A nanobody against a bacterial PAS domain-containing protein

The surface our nanobody covers, on a bacterial PAS domain-containing protein, is a patchwork of helices, loops and a little strand, with acidic side chains alongside nonpolar ones.

Here is the target: MLQQEVEVILMRQLASYLAMPIFVVDPSGNLLFYNEPAEALLGRPFDEAGEMPMAEWAIAFSPSDEEDRPLPPEALPLVNALRRRRPAHRTIRITGLDGISRRIETMAFPLVGQGGRLLGVAAIFWDLDSR

And here is the starting nanobody: DVQLVESGGGLVQAGGSLRLSCAASGFTISDYITYWGRQAPGKGREWVSGINPHTGRTAYASSVKGRFTISRDNAKNTLYLQMNNLKPEDTALYYCAKKNYGKGATIYWGQGTQVTVSS

Structure prediction before any mutation:
């Protein structure tokens, strides 16, 4: 998995140095990794959570709108960016693997390789309630 | 030790209903995301349904949505799958599962319970 395209490898390395939570999926929406700052919001280290198909992480993190109504994967910035191959941005709520609900701002953008090939999507997010 | 013991399978006519149970021991189901899967003869394993214990959020494979309902009883440490309007293509070994978070992120499976739907 980590031996995919150089662009994804470099994104993972960059994410390991950033203080911002980052969540990366492949073109099929499978979770490839999330960095250490994301672990605080997602409730478990990535080494313990592991890679996940979209169906699994959509249940695991239970995204909802700001009124706690369930959001389907299609409404998520990450999936929108996958489908449209363009950045997407939305305020949502998630519940981490620790059971704690958090309001987050999410910005997702496609990772595009040579010839316009979609390699995946990275989502950067941050806690809106942590003042 | 972690154990998952499925029961409630059997032979049922098309259009009928069954309720599967998965008794868990060695862990608390309210702390983990748990799943039902199935394997028909000659086919690979198919994810059927899952439930998030913290949010109550459930999801279903498209082939069973509207007919199957996942639920749990935390006091009995038991996961359920209510299966309605059963079809012959639902014939399979049904098993519950827990994702084992940790190095190597593996899935813990039960032994399964056979469901056979006759026409």
């Amino acid at each position: 998995m980590l031996q995919q395209e150089v662009e994804v490898i470099l994104m993972r390395q960059l994410a390991s140095y950033l203080a911002m939570p980052i969540f990366v999926v492949d073109p099929s929406g499978n979770l490839l990794f999330y960095n250490e700052p994301a672990e605080a919001l997602l409730g478990r280290p990535f080494d313990e959570a592991g890679e996940m198909p979209m169906a699994e992480w959509a249940i695991a993190f239970s995204p909802s709108d700001e009124e706690d109504r369930p959001l389907p994967p299609e409404a998520l910035p990450l999936v929108n960016a996958l489908r449209r191959r363009r950045p997407a941005h939305r305020t949502i709520r998630i519940t981490g693997l620790d059971g704690i609900s958090r309001r987050i701002e999410t910005m997702a953008f496609p990772l595009v390789g040579q010839g316009g090939r979609l390699l995946g999507v990275a989502a950067i997010f941050w806690d809106l309630d942590s003042r | 030790d972690v154990q998952l013991v499925e029961s409630g399978g059997g032979l049922v006519q098309a259009g009928g209903s069954l309720r599967l149970s998965c008794a868990a021991s060695g862990f608390t189901i309210s702390d983990y995301i748990t799943y039902w899967g199935r394997q028909a003869p000659g086919k690979g394993r198919e994810w059927v349904s899952g439930i998030n214990p913290h949010t109550g959020r459930t999801a279903y494979a498209s082939s069973v949505k509207g007919r199957f309902t996942i639920s749990r009883d935390n006091a009995k440490n038991t996961l359920y799958l209510q299966m309605n309007n059963l079809k012959p293509e639902d014939t399979a070994l049904y098993y519950c599962a827990k994702k084992n978070y940790g190095k190597g992120a593996t899935i813990y499976w039960g032994q399964g319970t056979q469901v056979t739907v006759s026409s």

Every structure and binding effect we discuss is computed, and none is measured. Numbering runs sequentially along each chain, without an antibody scheme.

Initially, the binder's CDR2 loop lies against target Ile59, Ser62 and Gly99, while CDR3 meets target Arg44, Glu48 and Glu56. Each round swaps residues in the best design so far, the parent.

Round 1. We modify the binder through Arg57Asn, and its predicted affinity rises. This CDR2 arginine hydrogen-bonds to the backbone of target Ser62 and Pro63. Asparagine gives up those bonds but still rests against Ser62 and Pro70, so the contacts alone don't explain the gain. This variant becomes the parent.

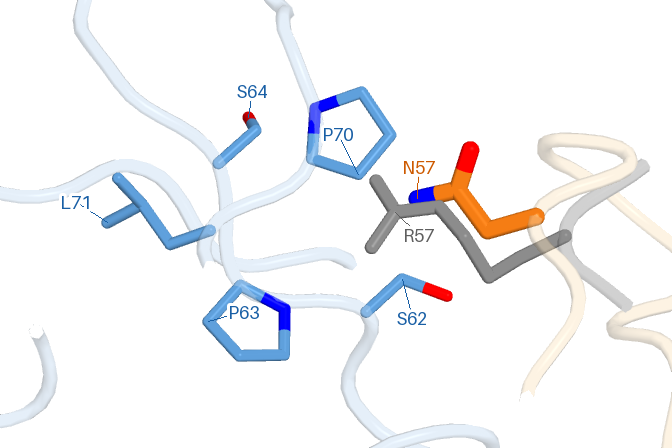
Arg57Asn near target Ser62, Pro63 and Pro70, with the old side chain gray, the new one orange and target residues blue. Dashes in these pictures mark polar contacts in a single prediction; a bond that most other predictions lack is treated as absent in the text.

Round 2. One would expect the Ile107Asn variant to bind about as tightly as the parent. In CDR3, isoleucine has no lasting target contact and asparagine only grazes target Glu56, apparently too lightly to matter. We keep the parent.

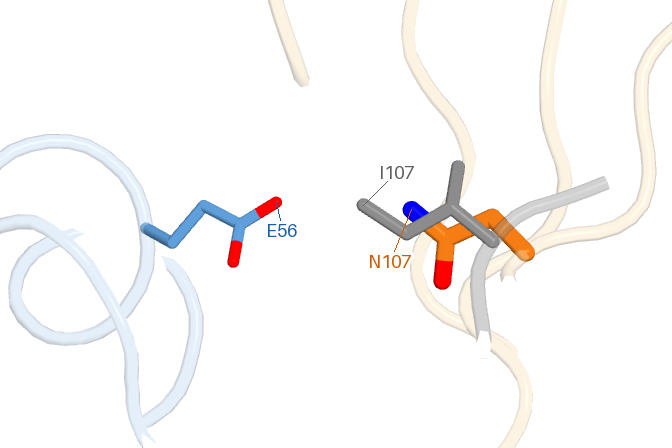
Ile107Asn beside target Glu56.

Round 3. With Ile51Thr and Asn57Gly, both in CDR2, the modelled interaction loses much of its strength. In the parent, Ile51 brushes target Ile59, and Asn57 leans on target Ser62 and Pro70. The variant cannot be placed reliably. Glycine may loosen the loop, or threonine disturb its support, but we can't separate the two.

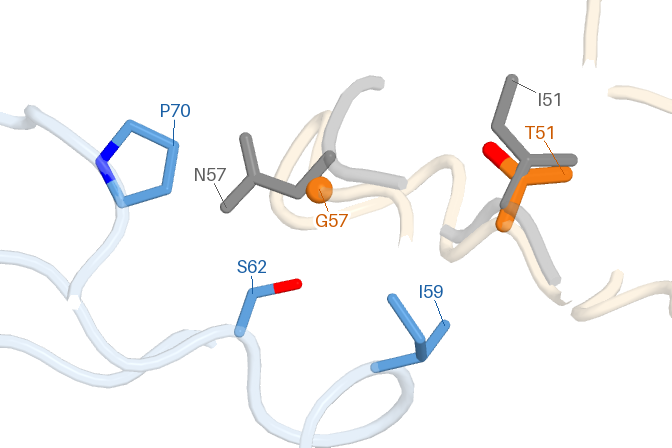
Ile51Thr and Asn57Gly laid onto the parent's pose, near target Ile59, Ser62 and Pro70.

Round 4. The Thr55Arg variant's predicted affinity sinks far below the parent's. This CDR2 threonine hydrogen-bonds to target Ser62 and touches target Thr95. Arginine loses both interactions, and neighboring binder residues lose contacts with target Ala60, Pro70 and Gly99. New salt bridges, including arginine's to target Asp68, seem a poor exchange for a small hydroxyl-bearing residue that fits snugly.

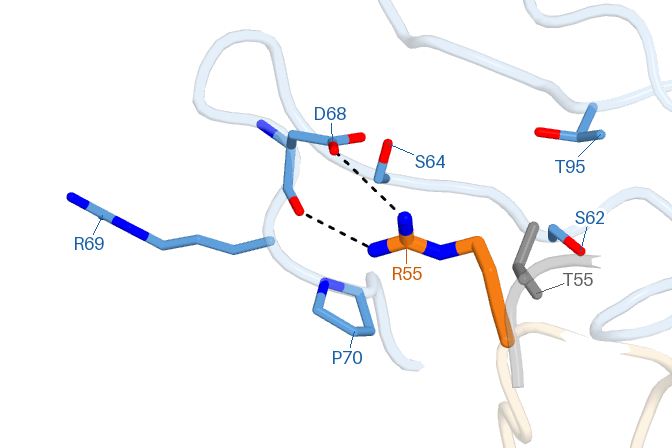
Thr55Arg among target Ser62, Asp68 and Thr95.

Round 5. Our model estimates that His54Met greatly diminishes binding. The CDR2 histidine lies against target Gly99, and with methionine no trustworthy arrangement emerges. Perhaps a flat ring suits the exposed backbone of a glycine better than a flexible chain does.

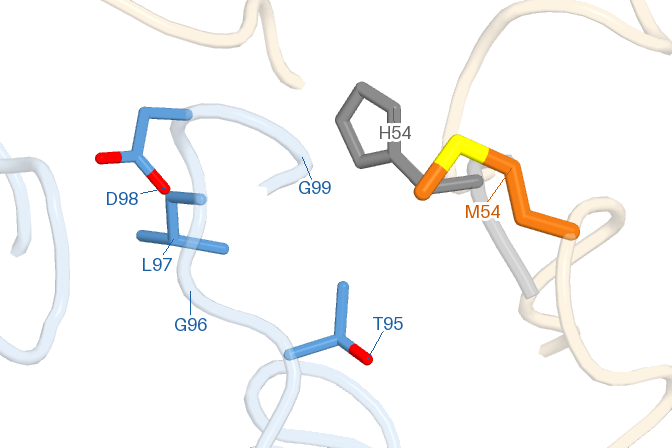
His54Met beside the target stretch from Thr95 to Gly99.

Round 6. Together, His54Arg and Asn57Ala render the binder less potent in predicted binding. Arginine keeps the contact with target Gly99. Alanine leaves target Ser62 and Pro70 for target Ile59, which binder Ala59 stops touching. Either CDR2 swap could be responsible, and a new hydrogen bond from binder Tyr101 to target Glu56 doesn't compensate.

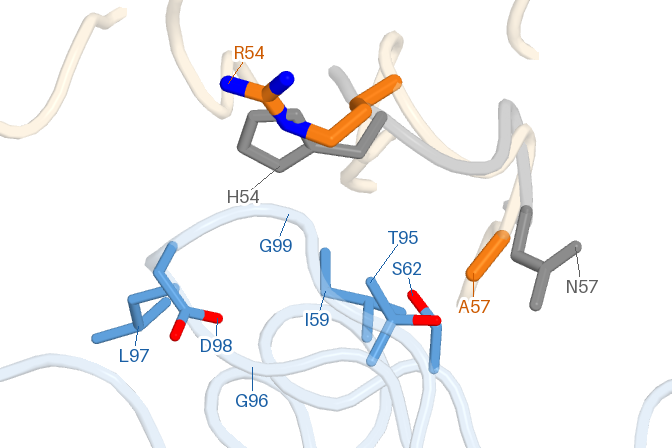
His54Arg and Asn57Ala with target Ile59, Ser62 and Gly99.

Round 7. We change the binder through Gly50Lys, and its computed affinity falls steeply. This CDR2 glycine sits just within reach of target Ile59. The variant's position is uncertain, but there is plausibly no room here for a long, charged side chain.

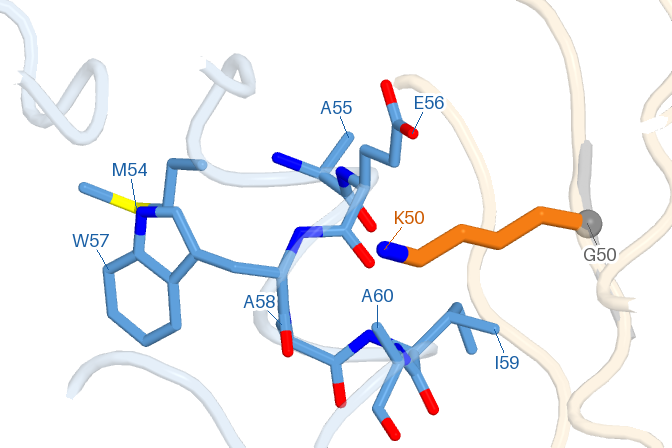
Gly50Lys laid onto the parent's pose, near target Ala55, Glu56 and Ile59.

Round 8. One would expect the variant carrying Tyr101His and Lys103Ala to bind far more weakly than the parent. In CDR3, the tyrosine nestles against target Arg44 and Leu97, while the lysine skims target Asp47 and Glu48. Without a dependable structure, we can suspect either the smaller, more polar ring or the loss of positive charge beside two acids.

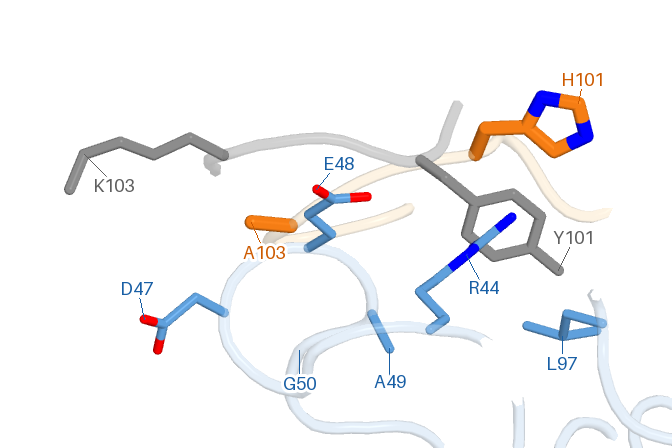
Tyr101His and Lys103Ala near target Arg44, Asp47, Glu48 and Leu97.

Round 9. With Ile51Trp and Ala59Glu, the predicted interaction weakens sharply. Both original CDR2 residues meet target Ile59, binder Ile51 only faintly. The variant has no convincing placement. Tryptophan might crowd the loop, or glutamate might press a charge against nonpolar surface.

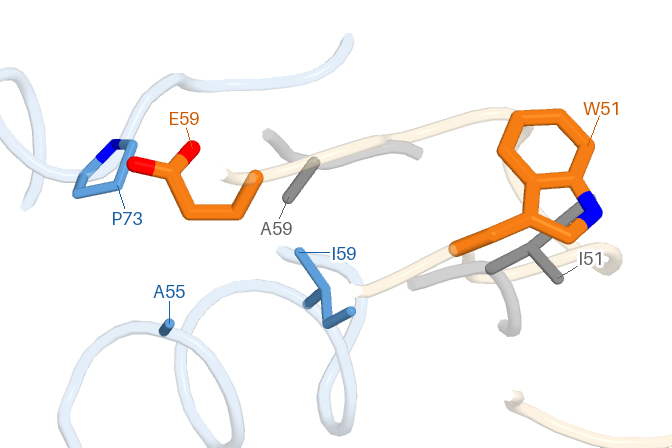
Ile51Trp and Ala59Glu with target Ala55, Ile59 and Pro73.

Round 10. Pair His54Arg with Tyr101Phe, and the expected affinity sinks below the parent's. Phenylalanine keeps the ring's contacts and adds target Ala49. Arginine stays on target Gly99 and hydrogen-bonds to the backbone of target Gly96, but binder Asn52 loses its bond to target Ala60. Both variants containing Arg54 fare worse, which casts suspicion on it without isolating it.

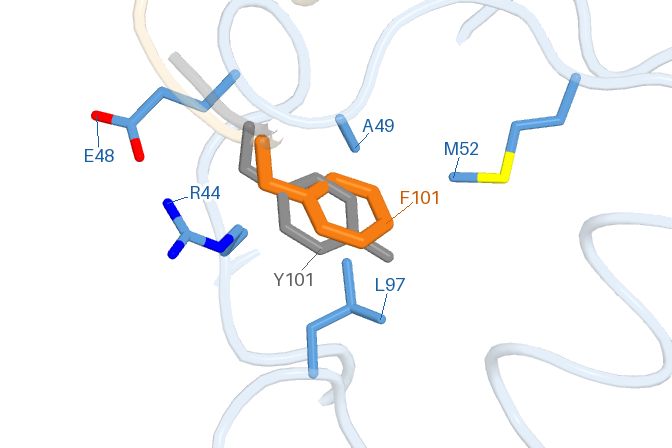
Tyr101Phe among target Arg44, Ala49 and Leu97.

Round 11. Our model estimates that Ile51Thr with Gly102Tyr severely diminishes binding. The parent's Gly102, in CDR3, makes a backbone-to-backbone hydrogen bond with target Glu48, and a bulky ring may obstruct that close approach. However, the variant's contacts are unresolved, and Ile51Thr also appears in round 3's large loss.

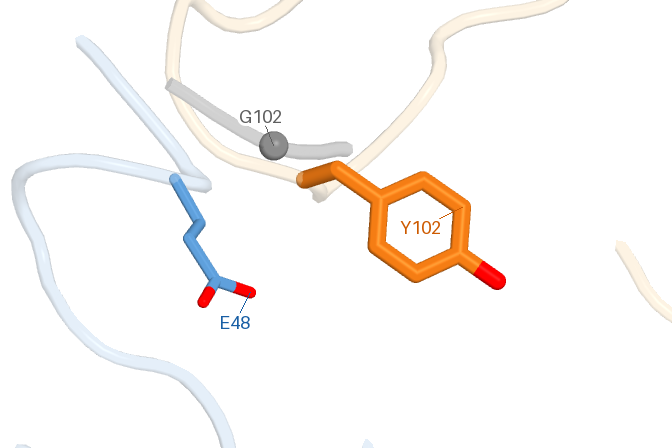
Gly102Tyr beside target Glu48.

Round 12. Tyr101Asp is predicted to render the binder much less potent at binding. The ring that meets target Arg44 and Leu97 is gone, and no reliable complex results. Aspartate could in principle pair with that arginine, but it offers little nonpolar surface and may be repelled by target Glu48.

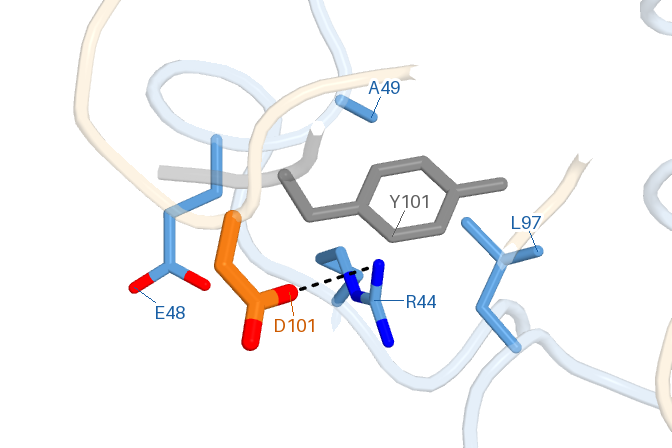
Tyr101Asp near target Arg44, Glu48 and Leu97.

Round 13. Through Tyr101Phe and Ile107Asn we modify the parent from round 1, and its predicted affinity rises. Phenylalanine adds target Ala49 to the ring's contacts with Arg44 and Leu97, asparagine grazes target Glu56, and binder Lys99 now reaches target Met52. Since Ile107Asn alone changes little, the less polar ring is the likelier cause. Both swaps carry forward.

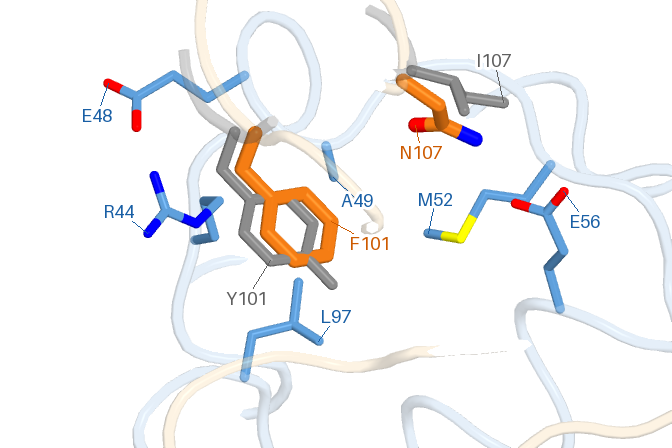
Tyr101Phe and Ile107Asn with target Arg44, Ala49, Glu56 and Leu97.

Round 14. One would expect the variant with Phe101Tyr and Gly102Ile to bind far more weakly than the new parent. Its placement is unreliable. Tyrosine may surrender the contact with target Ala49, yet earlier parents tolerate it, so we suspect that branched isoleucine also disrupts the backbone bond to target Glu48.

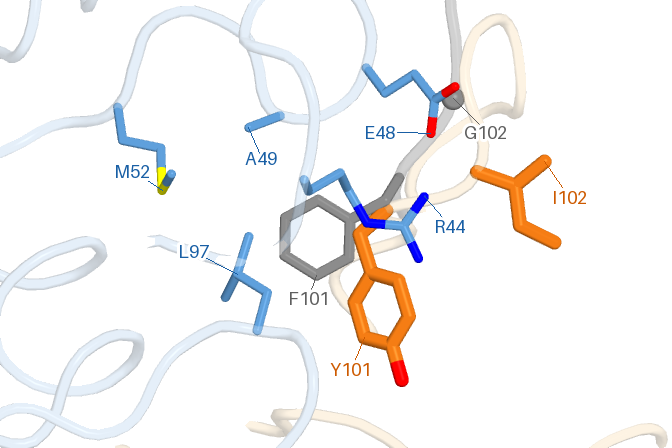
Phe101Tyr and Gly102Ile laid onto the parent's pose, near target Arg44, Glu48 and Ala49.

Round 15. With Thr34Met and Ala59Met, the modelled interaction gains strength over the parent. Binder position 34, in CDR1, has no steady contact before or after. In CDR2, alanine touches only target Ile59, whereas methionine spans target Ala58, Ile59 and Pro73. Broader nonpolar packing is a plausible explanation, though Met34 could contribute from within the fold. We keep both.

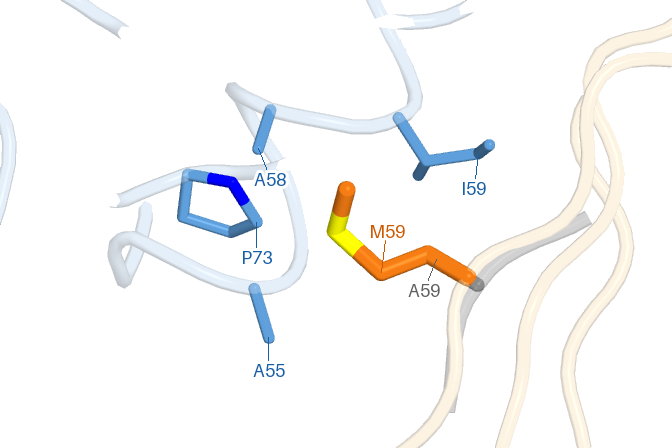
Ala59Met against target Ala58, Ile59 and Pro73.

That gives us the best design of the series, carrying Thr34Met, Arg57Asn, Ala59Met, Tyr101Phe and Ile107Asn. It is predicted to bind far better than the start, with a confidently modelled interface.

Its sequence is: DVQLVESGGGLVQAGGSLRLSCAASGFTISDYIMYWGRQAPGKGREWVSGINPHTGNTMYASSVKGRFTISRDNAKNTLYLQMNNLKPEDTALYYCAKKNFGKGATNYWGQGTQVTVSS

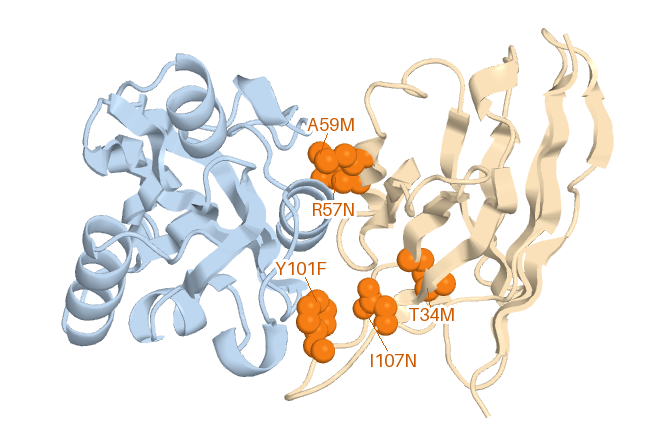
The whole final complex, with the target pale blue, the binder pale orange and side chains that differ from the start as orange spheres.

So what does this target want? In the binder's CDR2, the predictions favor glycine at 50, histidine at 54 against target Gly99, and threonine at 55 bonding to target Ser62. They prefer asparagine to arginine at 57 and, alongside Met34, a long nonpolar side chain at 59. In CDR3, they favor an aromatic ring at 101, preferably phenylalanine, and probably glycine at 102.

Binder Lys99 and Lys103 form salt bridges with target Glu56 and Asp47, and binder Asn52 hydrogen-bonds to target backbone, though none is tested alone. The predictions argue against long side chains replacing the binder's residues at 50, 54 or 55, and against an acid at 101. More tentatively, since the evidence comes from paired swaps, they discourage bulk at 102, an acid at 59 and replacing Ile51.